# Fitting a nanobody to a bacterial ferredoxin

The starting design is a nanobody modelled against the loops and helices of a bacterial ferredoxin, a small electron-transfer protein.

Starting binder: EVQLVESGGGLVQPGGSLTLSCAASGFTFSTSFMAWYRQAPGKKRELVAYILDKGKTNYMKSVKGRFTISRDNAKNSVYLQMNSLRAEDTAVYYCAALDLSRREIYWGQGTLVTVSS

Target: MAFVVAEPCIKCKYTDCVEVCPVDCFHEGPNFLVIDPDECIDCTLCEPECPVTAIFREEELPEKWEHYTELNADLSQDWPVITEQKDPPPDADEWAEVEEKYEHLER

The predicted pose of the binder on its target:
């Protein structure tokens, strides 16, 4: 089992989680992060670091976000690895409590 | 061989304190991330606190302000100071090492903490 980055990360991309990943399994897109499920070791360190609570254990992922499991696996194959925390987008705080952000995902 | 040996568990009344210790061997302690997890009966193992090789720490919300994780690289040891204990803190507590070079989690055998009046 692995952890999954879900919808609250879209347009926020705070990257606090990247700093604490012992295996560097995060990959970055323009406004979203994904976890490579084959590299994740299930340590849970990233979960409490996310300011918008976007990171879930796969088996605890809310039903409305079940499609993020496959999305993380697919995008992690295409997106470059990120190993260091970065500044979030300048408008990240405006999007932190916005719902239904899937249509805003940038590939 | 990687070994993690926890100690310090026991029975304590609500409001009490305990210090858990974990002695580590068989890997490079100073560059490893260390953590405490706990597992209550019938529940999944959950992260309690972690401490990175450079000293950054974080805690689950329910223990923040009551528990303190620390490490002593000279003694290859990590500690969990638990204050203001509550019944819901009852669990087996596990020391864990997250070694980047090995890409694995190493677990101790656990130490039981029971908080009961």
């Amino acid at each position: 089992m692995a952890f999954v980055v879900a919808e609250p990360c879209i347009k926020c991309k705070y990257t606090d989680c990247v700093e604490v990943c012992p295996v560097d399994c995060f990959h970055e897109g323009p406004n979203f992060l994904v976890i490579d499920p084959d590299e994740c070791i299930d340590c849970t360190l990233c979960e409490p670091e996310c300011p918008v609570t976007a990171i879930f254990r796969e088996e605890e992922l809310p039903e409305k976000w079940e499609h993020y499991t496959e999305l993380n696996a697919d995008l992690s194959q295409d997106w470059p690895v990120i190993t260091e925390q970065k500044d979030p987008p300048p408008d990240a705080d405006e999007w932190a409590e916005v719902e239904e952000k899937y249509e805003h995902l940038e590939r | 061989e990687v070994q993690l040996v926890e100690s310090g568990g026991g029975l304590v009344q609500p409001g009490g304190s305990l210090t858990l210790s974990c002695a580590a061997s068989g890997f490079t302690f100073s560059t490893s991330f260390m953590a405490w997890y706990r597992q209550a009966p019938g529940k999944k193992r959950e992260l309690v606190a972690y401490i990175l090789d450079k000293g950054k720490t974080n805690y689950m919300k329910s223990v923040k302000g009551r528990f303190t994780i620390s490490r002593d690289n000279a003694k290859n040891s990590v500690y969990l100071q638990m204050n203001s204990l509550r019944a819901e803190d009852t669990a087996v507590y596990y020391c864990a090492a997250l070694d980047l070079s090995r890409r694995e989690i190493y677990w101790g055998q656990g130490t039981l903490v029971t908080v009961s009046s």

Numbering is sequential along each chain and follows no antibody scheme. The binder's Phe33 (CDR1), Tyr50 and Leu52 (CDR2), and Leu98, Leu100 and Ile105 (CDR3) cover a nonpolar patch formed by target Val20, Pro22, Val23, Ile41, Cys43 and Leu45. Framework Tyr37 and Leu47 join them. Around this patch, binder Lys44, Lys56 and Arg103 pair with target glutamates.

All structures and binding effects here are computed predictions, and none is an experimental result. Each step mutates the running best and is compared with it.

## Step 1: K56R

Problem: Does arginine suit this CDR2 position better than lysine?

Solution: K56R is expected to make little difference, so the start remains the running best. Lys56 forms salt bridges with target Glu19 and Glu49, while arginine keeps only the latter. Either positive side chain seems adequate here.

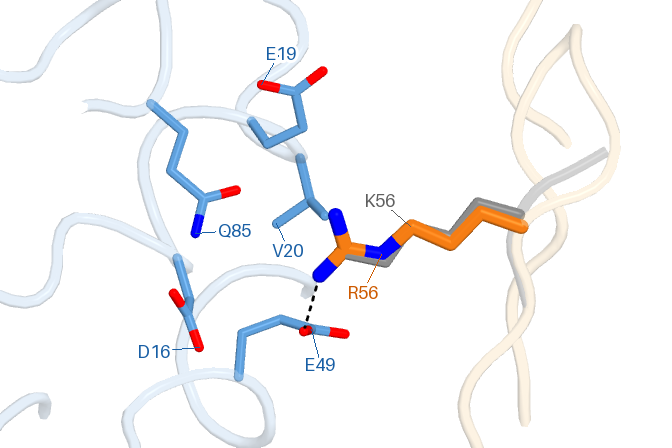
K56R near target Glu19 and Glu49, with the old side chain gray, the new one orange and target residues blue. The close-ups each come from a single predicted structure, whose polar contacts are dashed; the text goes by what most predictions agree on, which may be fewer bonds.

## Step 2: F33M and Y50V

Problem: What if two aromatic rings become aliphatic side chains?

Solution: F33M with Y50V is expected to hurt badly and is dropped. Phe33 rests on target Val20 and Pro22, and Tyr50 on target Val20, Leu45 and Glu49. The variant cannot be placed reliably, and neither mutation can be singled out.

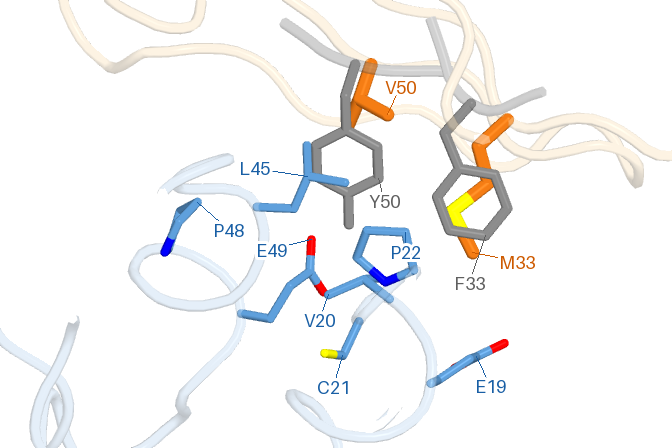
F33M and Y50V with target Val20, Pro22, Leu45 and Glu49.

## Step 3: Y50M

Problem: Can methionine stand in for Tyr50?

Solution: Y50M is expected to hurt, so tyrosine stays. Methionine still reaches target Val20 and Leu45 but loses both the packing and the hydrogen bond with Glu49, and some framework contacts lapse. A flexible chain probably fills this space less well than a flat ring.

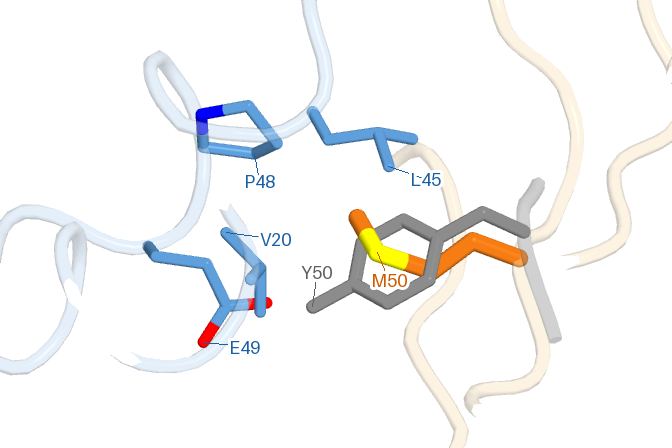
Y50M with target Val20, Leu45 and Glu49.

## Step 4: L98D and L100I

Problem: How do aspartate and isoleucine fare in place of the CDR3 leucines?

Solution: Together, L98D and L100I are expected to hurt severely and are discarded. Leu98 covers target Pro22, Cys43 and Leu45, and Leu100 covers target Pro22 and Val23. No dependable arrangement emerges after the change. Burying a charge on this nonpolar patch is a plausible cause, though it is not tested alone.

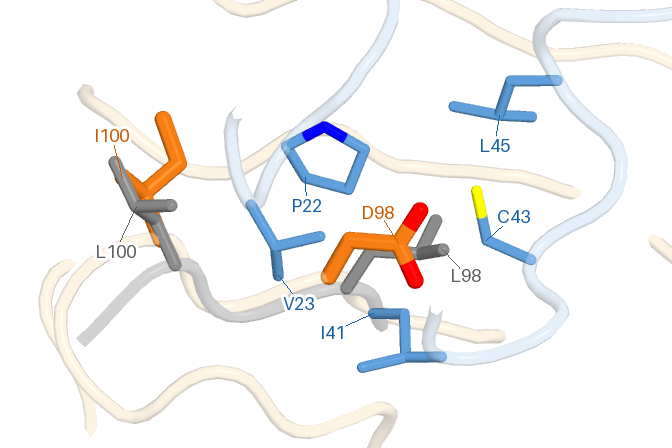
L98D and L100I with target Pro22, Val23, Cys43 and Leu45.

## Step 5: L98I and L100M

Problem: What about isoleucine and methionine at those positions?

Solution: L98I with L100M is expected to help and becomes the running best. Both residues stay on target Pro22, but Ile98 gives up target Cys43 and Met100 gives up target Val23. The chemistry remains nonpolar, yet the contacts do not explain the gain.

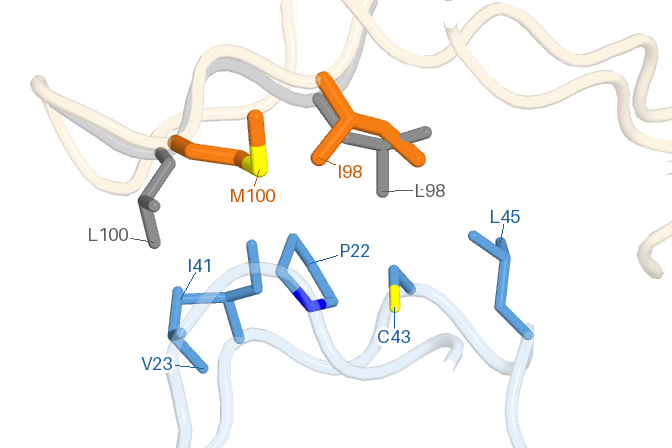
L98I and L100M with target Pro22, Val23, Cys43 and Leu45.

## Step 6: I98L and I105T

Problem: What happens if Leu98 returns while Ile105 becomes threonine?

Solution: I98L plus I105T is expected to hurt and is not kept. Leu98 regains target Cys43. However, Ile105 lies against target Ile41 and Cys43, whereas threonine only grazes Ile41. It may be too small and polar for that surface.

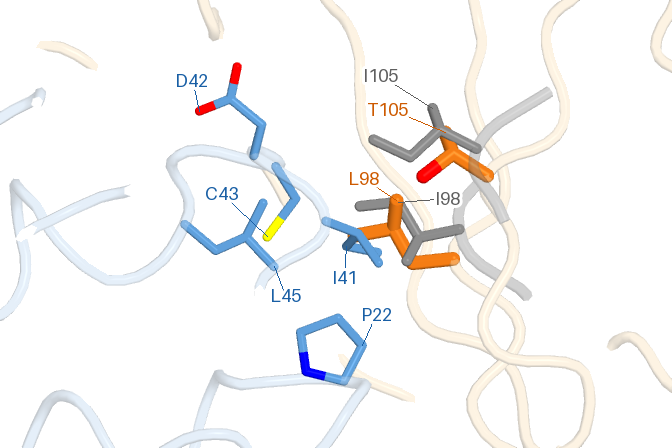
I98L and I105T with target Pro22, Ile41 and Cys43.

## Step 7: I98L and I105D

Problem: And if Leu98 is paired with aspartate at 105?

Solution: I98L with I105D is also expected to hurt, so both isoleucines remain. Leucine again reaches target Cys43, while aspartate leaves it and scarcely meets target Ile41. Because both steps include I98L, position 105 cannot take the blame alone.

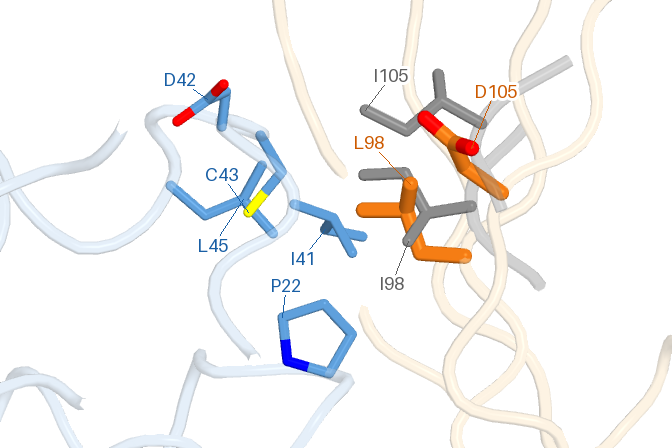
I98L and I105D with target Pro22, Ile41 and Cys43.

## Step 8: M100W and R103K

Problem: How does CDR3 respond to a bulky ring and a different positive residue?

Solution: M100W and R103K are expected to hurt greatly as a pair, and are set aside. Tryptophan touches target Pro22, as methionine does. Lysine stays against target Val23 but lacks arginine's hydrogen bond to that backbone and its salt bridge with target Glu39. Those losses may contribute, as may tryptophan's bulk.

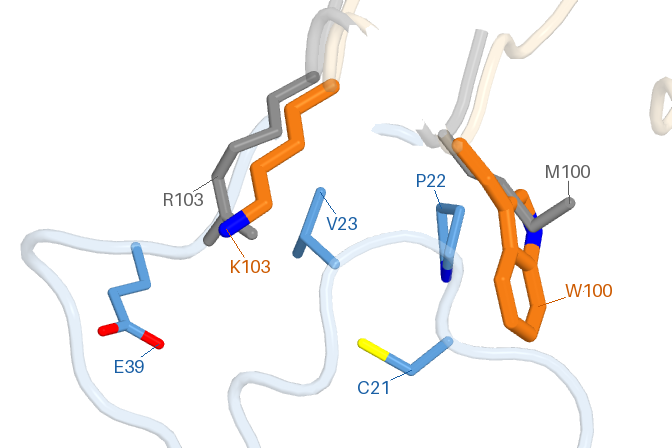
M100W and R103K with target Pro22, Val23 and Glu39.

## Step 9: Y50F

Problem: What does removing the hydroxyl from Tyr50 do?

Solution: Y50F is expected to help and joins the running best. The hydrogen bond to target Glu49 goes, but the ring now lies against that residue as well as Val20 and Leu45. Binder Arg103 also gains a hydrogen bond to the backbone of target Glu39. The ring's fit appears to matter more than the hydroxyl, which is costly to strip of water.

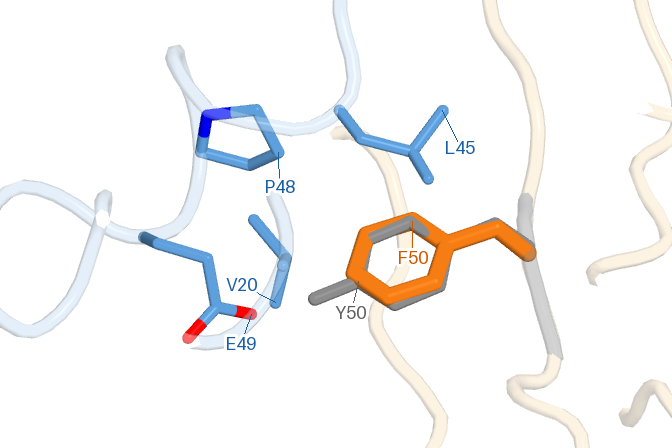
Y50F with target Val20, Leu45 and Glu49.

## Step 10: M100L

Problem: Does it matter if position 100 returns to leucine?

Solution: M100L is expected to be roughly neutral, and methionine is retained. Both side chains rest on target Pro22, suggesting that either medium-sized nonpolar residue serves.

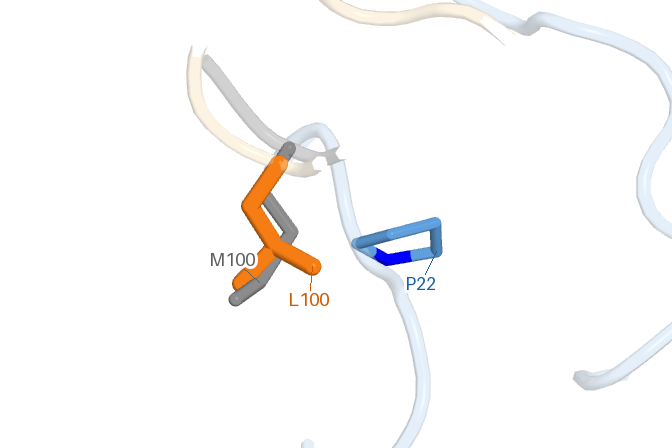
M100L with target Pro22.

## Step 11: F50R and R103N

Problem: What if position 50 gains a charge and position 103 loses one?

Solution: F50R with R103N is expected to hurt badly and is dropped. It removes the ring from target Val20 and Leu45 and the charge from beside target Glu39. Either loss could matter, but the modelled complex is too uncertain to show new contacts.

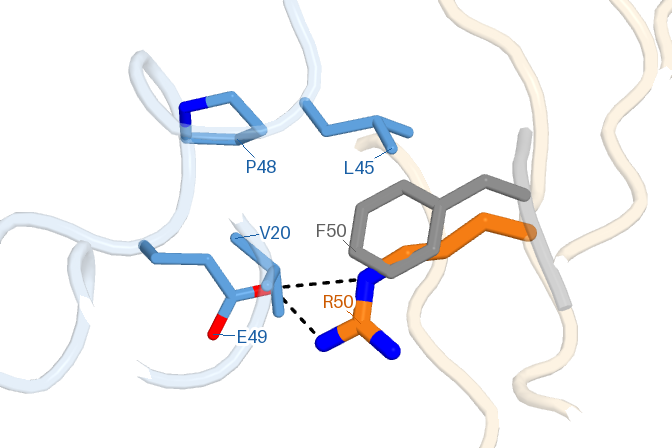
F50R with target Val20, Leu45 and Glu49.

## Step 12: N58L and I105V

Problem: How do a nonpolar residue at 58 and a shorter one at 105 fare?

Solution: Combined, N58L and I105V are expected to hurt severely, and neither is kept. Asn58 touches target Pro48 and hydrogen-bonds to Glu49, while Ile105 meets target Cys43. Leucine's side chain cannot make that bond, but without a trustworthy placement the cause stays open.

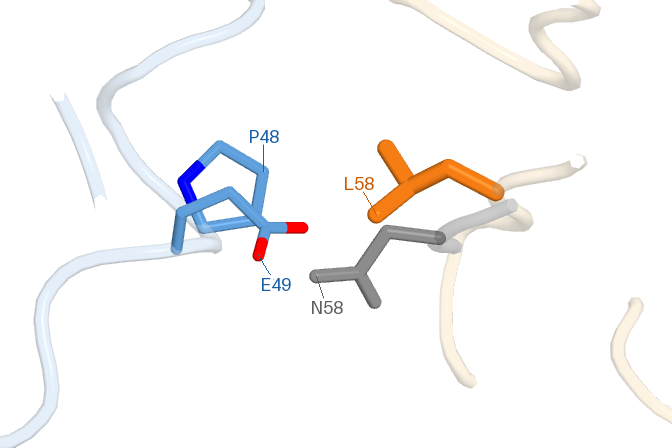
N58L with target Pro48 and Glu49.

## Step 13: F50I

Problem: Can isoleucine do the work of Phe50?

Solution: F50I is expected to hurt greatly, so phenylalanine stays. The ring spans target Val20, Leu45 and Glu49, whereas the isoleucine variant finds no convincing fit. Both residues are nonpolar, so shape and reach are the likely difference.

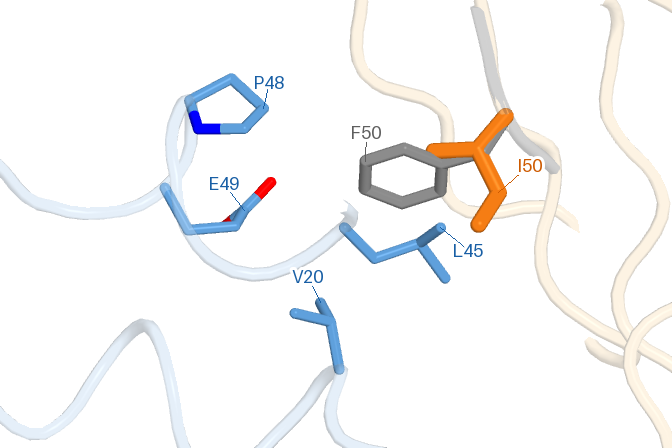
F50I laid onto the earlier design's pose, with target Val20, Leu45 and Glu49.

## Step 14: F33Y and R103K

Problem: What follows when Phe33 gains a hydroxyl and Arg103 becomes lysine?

Solution: F33Y with R103K is expected to help, and both enter the running best. Tyr33 keeps target Pro22 and adds Leu45, and binder Tyr37 settles against target Cys43 again. Lys103 loses arginine's backbone hydrogen bonds but still touches target Val23 and, unlike in step 8, pairs with Glu39. Fuller packing with the salt bridge intact may explain the gain, though neither mutation is isolated.

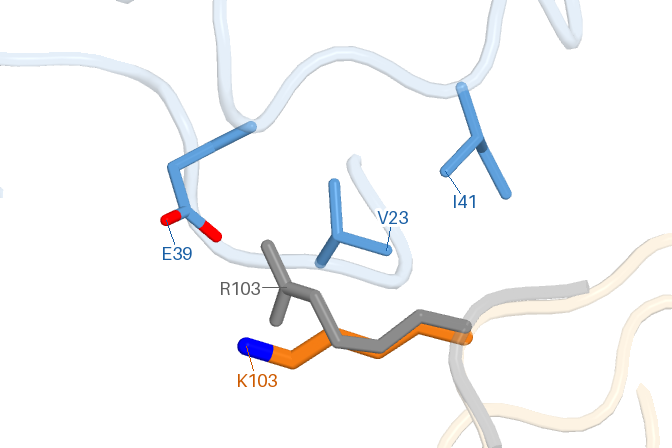
R103K with target Val23 and Glu39.

## Step 15: K103V

Problem: Does position 103 need its charge?

Solution: K103V is expected to hurt, so lysine remains. Valine preserves the contact with target Val23 but cannot pair with Glu39. As no other contact changes, the salt bridge appears valuable.

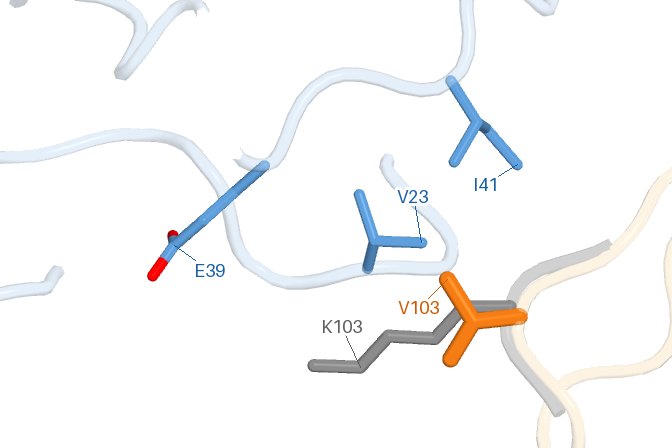
K103V with target Val23 and Glu39.

## Step 16: K56R and E104P

Problem: What if arginine at 56 comes with a proline in CDR3?

Solution: K56R plus E104P is expected to hurt badly and is discarded. Arginine keeps lysine's contacts. Glu104 only brushes target Ile41, and proline makes no lasting contact, but binder Lys103 loses target Glu39 and binder Tyr37 stops packing against target Cys43. Since K56R is about neutral in step 1, proline's rigid backbone may be distorting the loop.

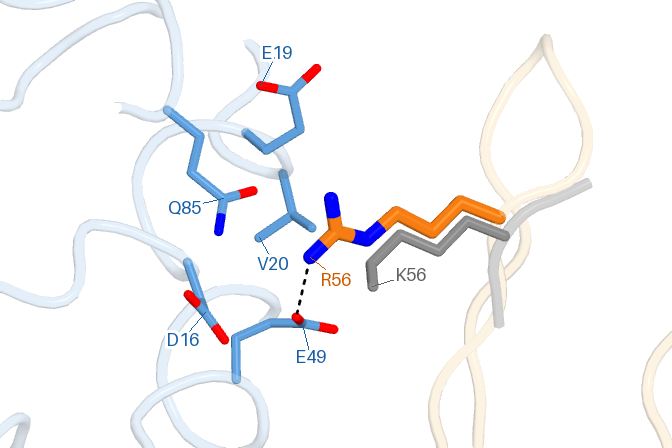
K56R with target Glu19, Val20 and Glu49.

## Step 17: M100W and K103L

Problem: Do tryptophan and leucine suit the target's Pro22 and Val23?

Solution: M100W with K103L is expected to hurt and is not adopted. Tryptophan only skims target Pro22, where methionine sits closely. Leucine keeps target Val23 but forfeits the Glu39 salt bridge, echoing step 15, although both mutations may contribute.

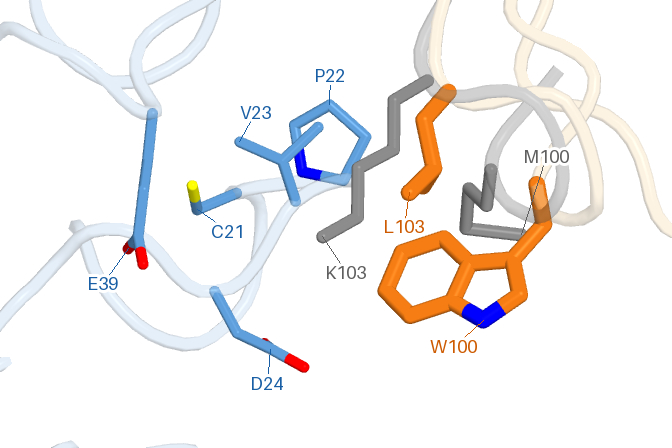
M100W and K103L with target Pro22, Val23 and Glu39.

## Step 18: K56H and N58F

Problem: How do two ring side chains fare beside target Glu49?

Solution: K56H and N58F together are expected to hurt severely and are dropped. Histidine has no stable hold on the target, losing lysine's salt bridge with Glu49. Phenylalanine meets target Val20 and Glu49 but lacks asparagine's hydrogen bonds to Glu49 and the Pro48 backbone. This probably leaves the acidic group covered without polar partners.

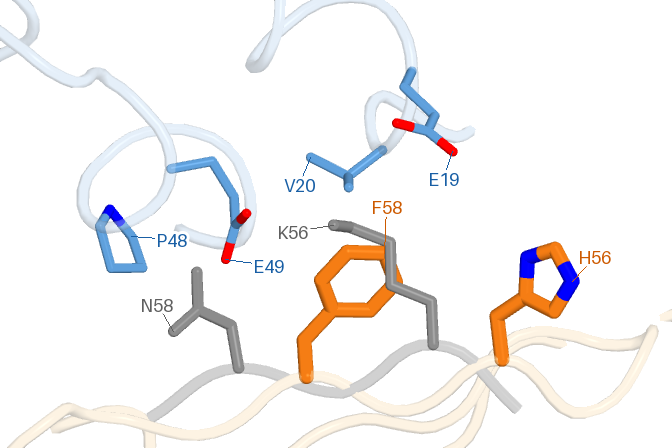
K56H and N58F with target Glu19, Val20, Pro48 and Glu49.

## Step 19: Y59I and I105L

Problem: What comes of isoleucine at the edge of CDR2 and leucine at 105?

Solution: Y59I with I105L is expected to hurt, leaving the running best unchanged. Ile59 loses tyrosine's faint touch on target Pro48, and Leu105 keeps target Cys43 but loses Ile41. Several framework contacts also shift. Side-chain branching at 105 may matter, but the two effects cannot be separated.

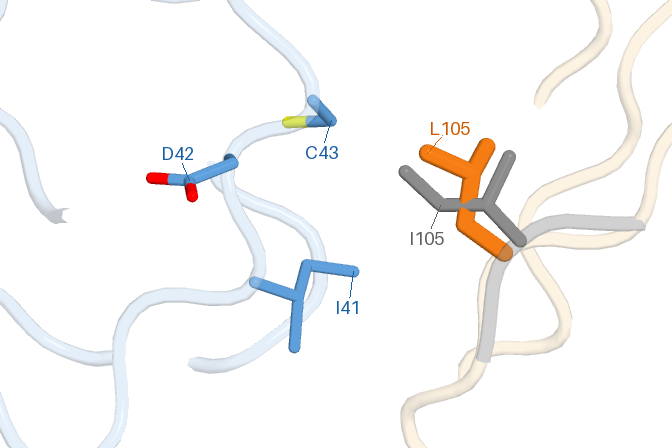
I105L with target Ile41 and Cys43.

## What the target wants

The best design overall is that of step 14, carrying F33Y, Y50F, L98I, L100M and R103K. It is predicted to be far better than the start, with a confidently modelled interface.

Final binder: EVQLVESGGGLVQPGGSLTLSCAASGFTFSTSYMAWYRQAPGKKRELVAFILDKGKTNYMKSVKGRFTISRDNAKNSVYLQMNSLRAEDTAVYYCAAIDMSRKEIYWGQGTLVTVSS

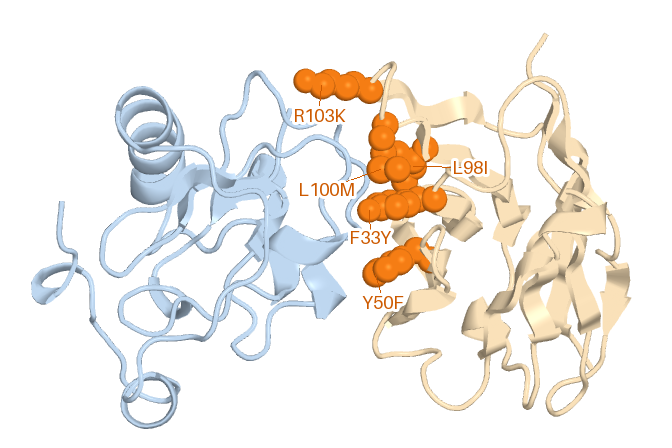
The whole final complex, with the target pale blue, the binder pale orange and side chains that differ from the start as orange spheres.

The predictions favor a closely fitted nonpolar center. The clearest preference is an aromatic ring at binder position 50, over target Val20 and Leu45, with phenylalanine ahead of tyrosine. Binder Tyr33, Ile98 and either methionine or leucine at 100 cover target Pro22, while binder Ile105 covers target Ile41 and Cys43. The evidence for positions 33, 98 and 105 comes only from paired mutations.

Around that center, the predictions favor partners for the target's acids: lysine or arginine at binder 56 and asparagine at 58 for Glu49, and a positive residue at binder 103 for Glu39. Framework Tyr37, Lys44 and Leu47 also contact the target but are never varied.

The predictions disfavor losing the ring at binder 50 or the charge at 103. On the less certain evidence of paired mutations, they also argue against aspartate at 98, polar residues at 105, nonpolar residues at 58, tryptophan at 100 and proline at 104.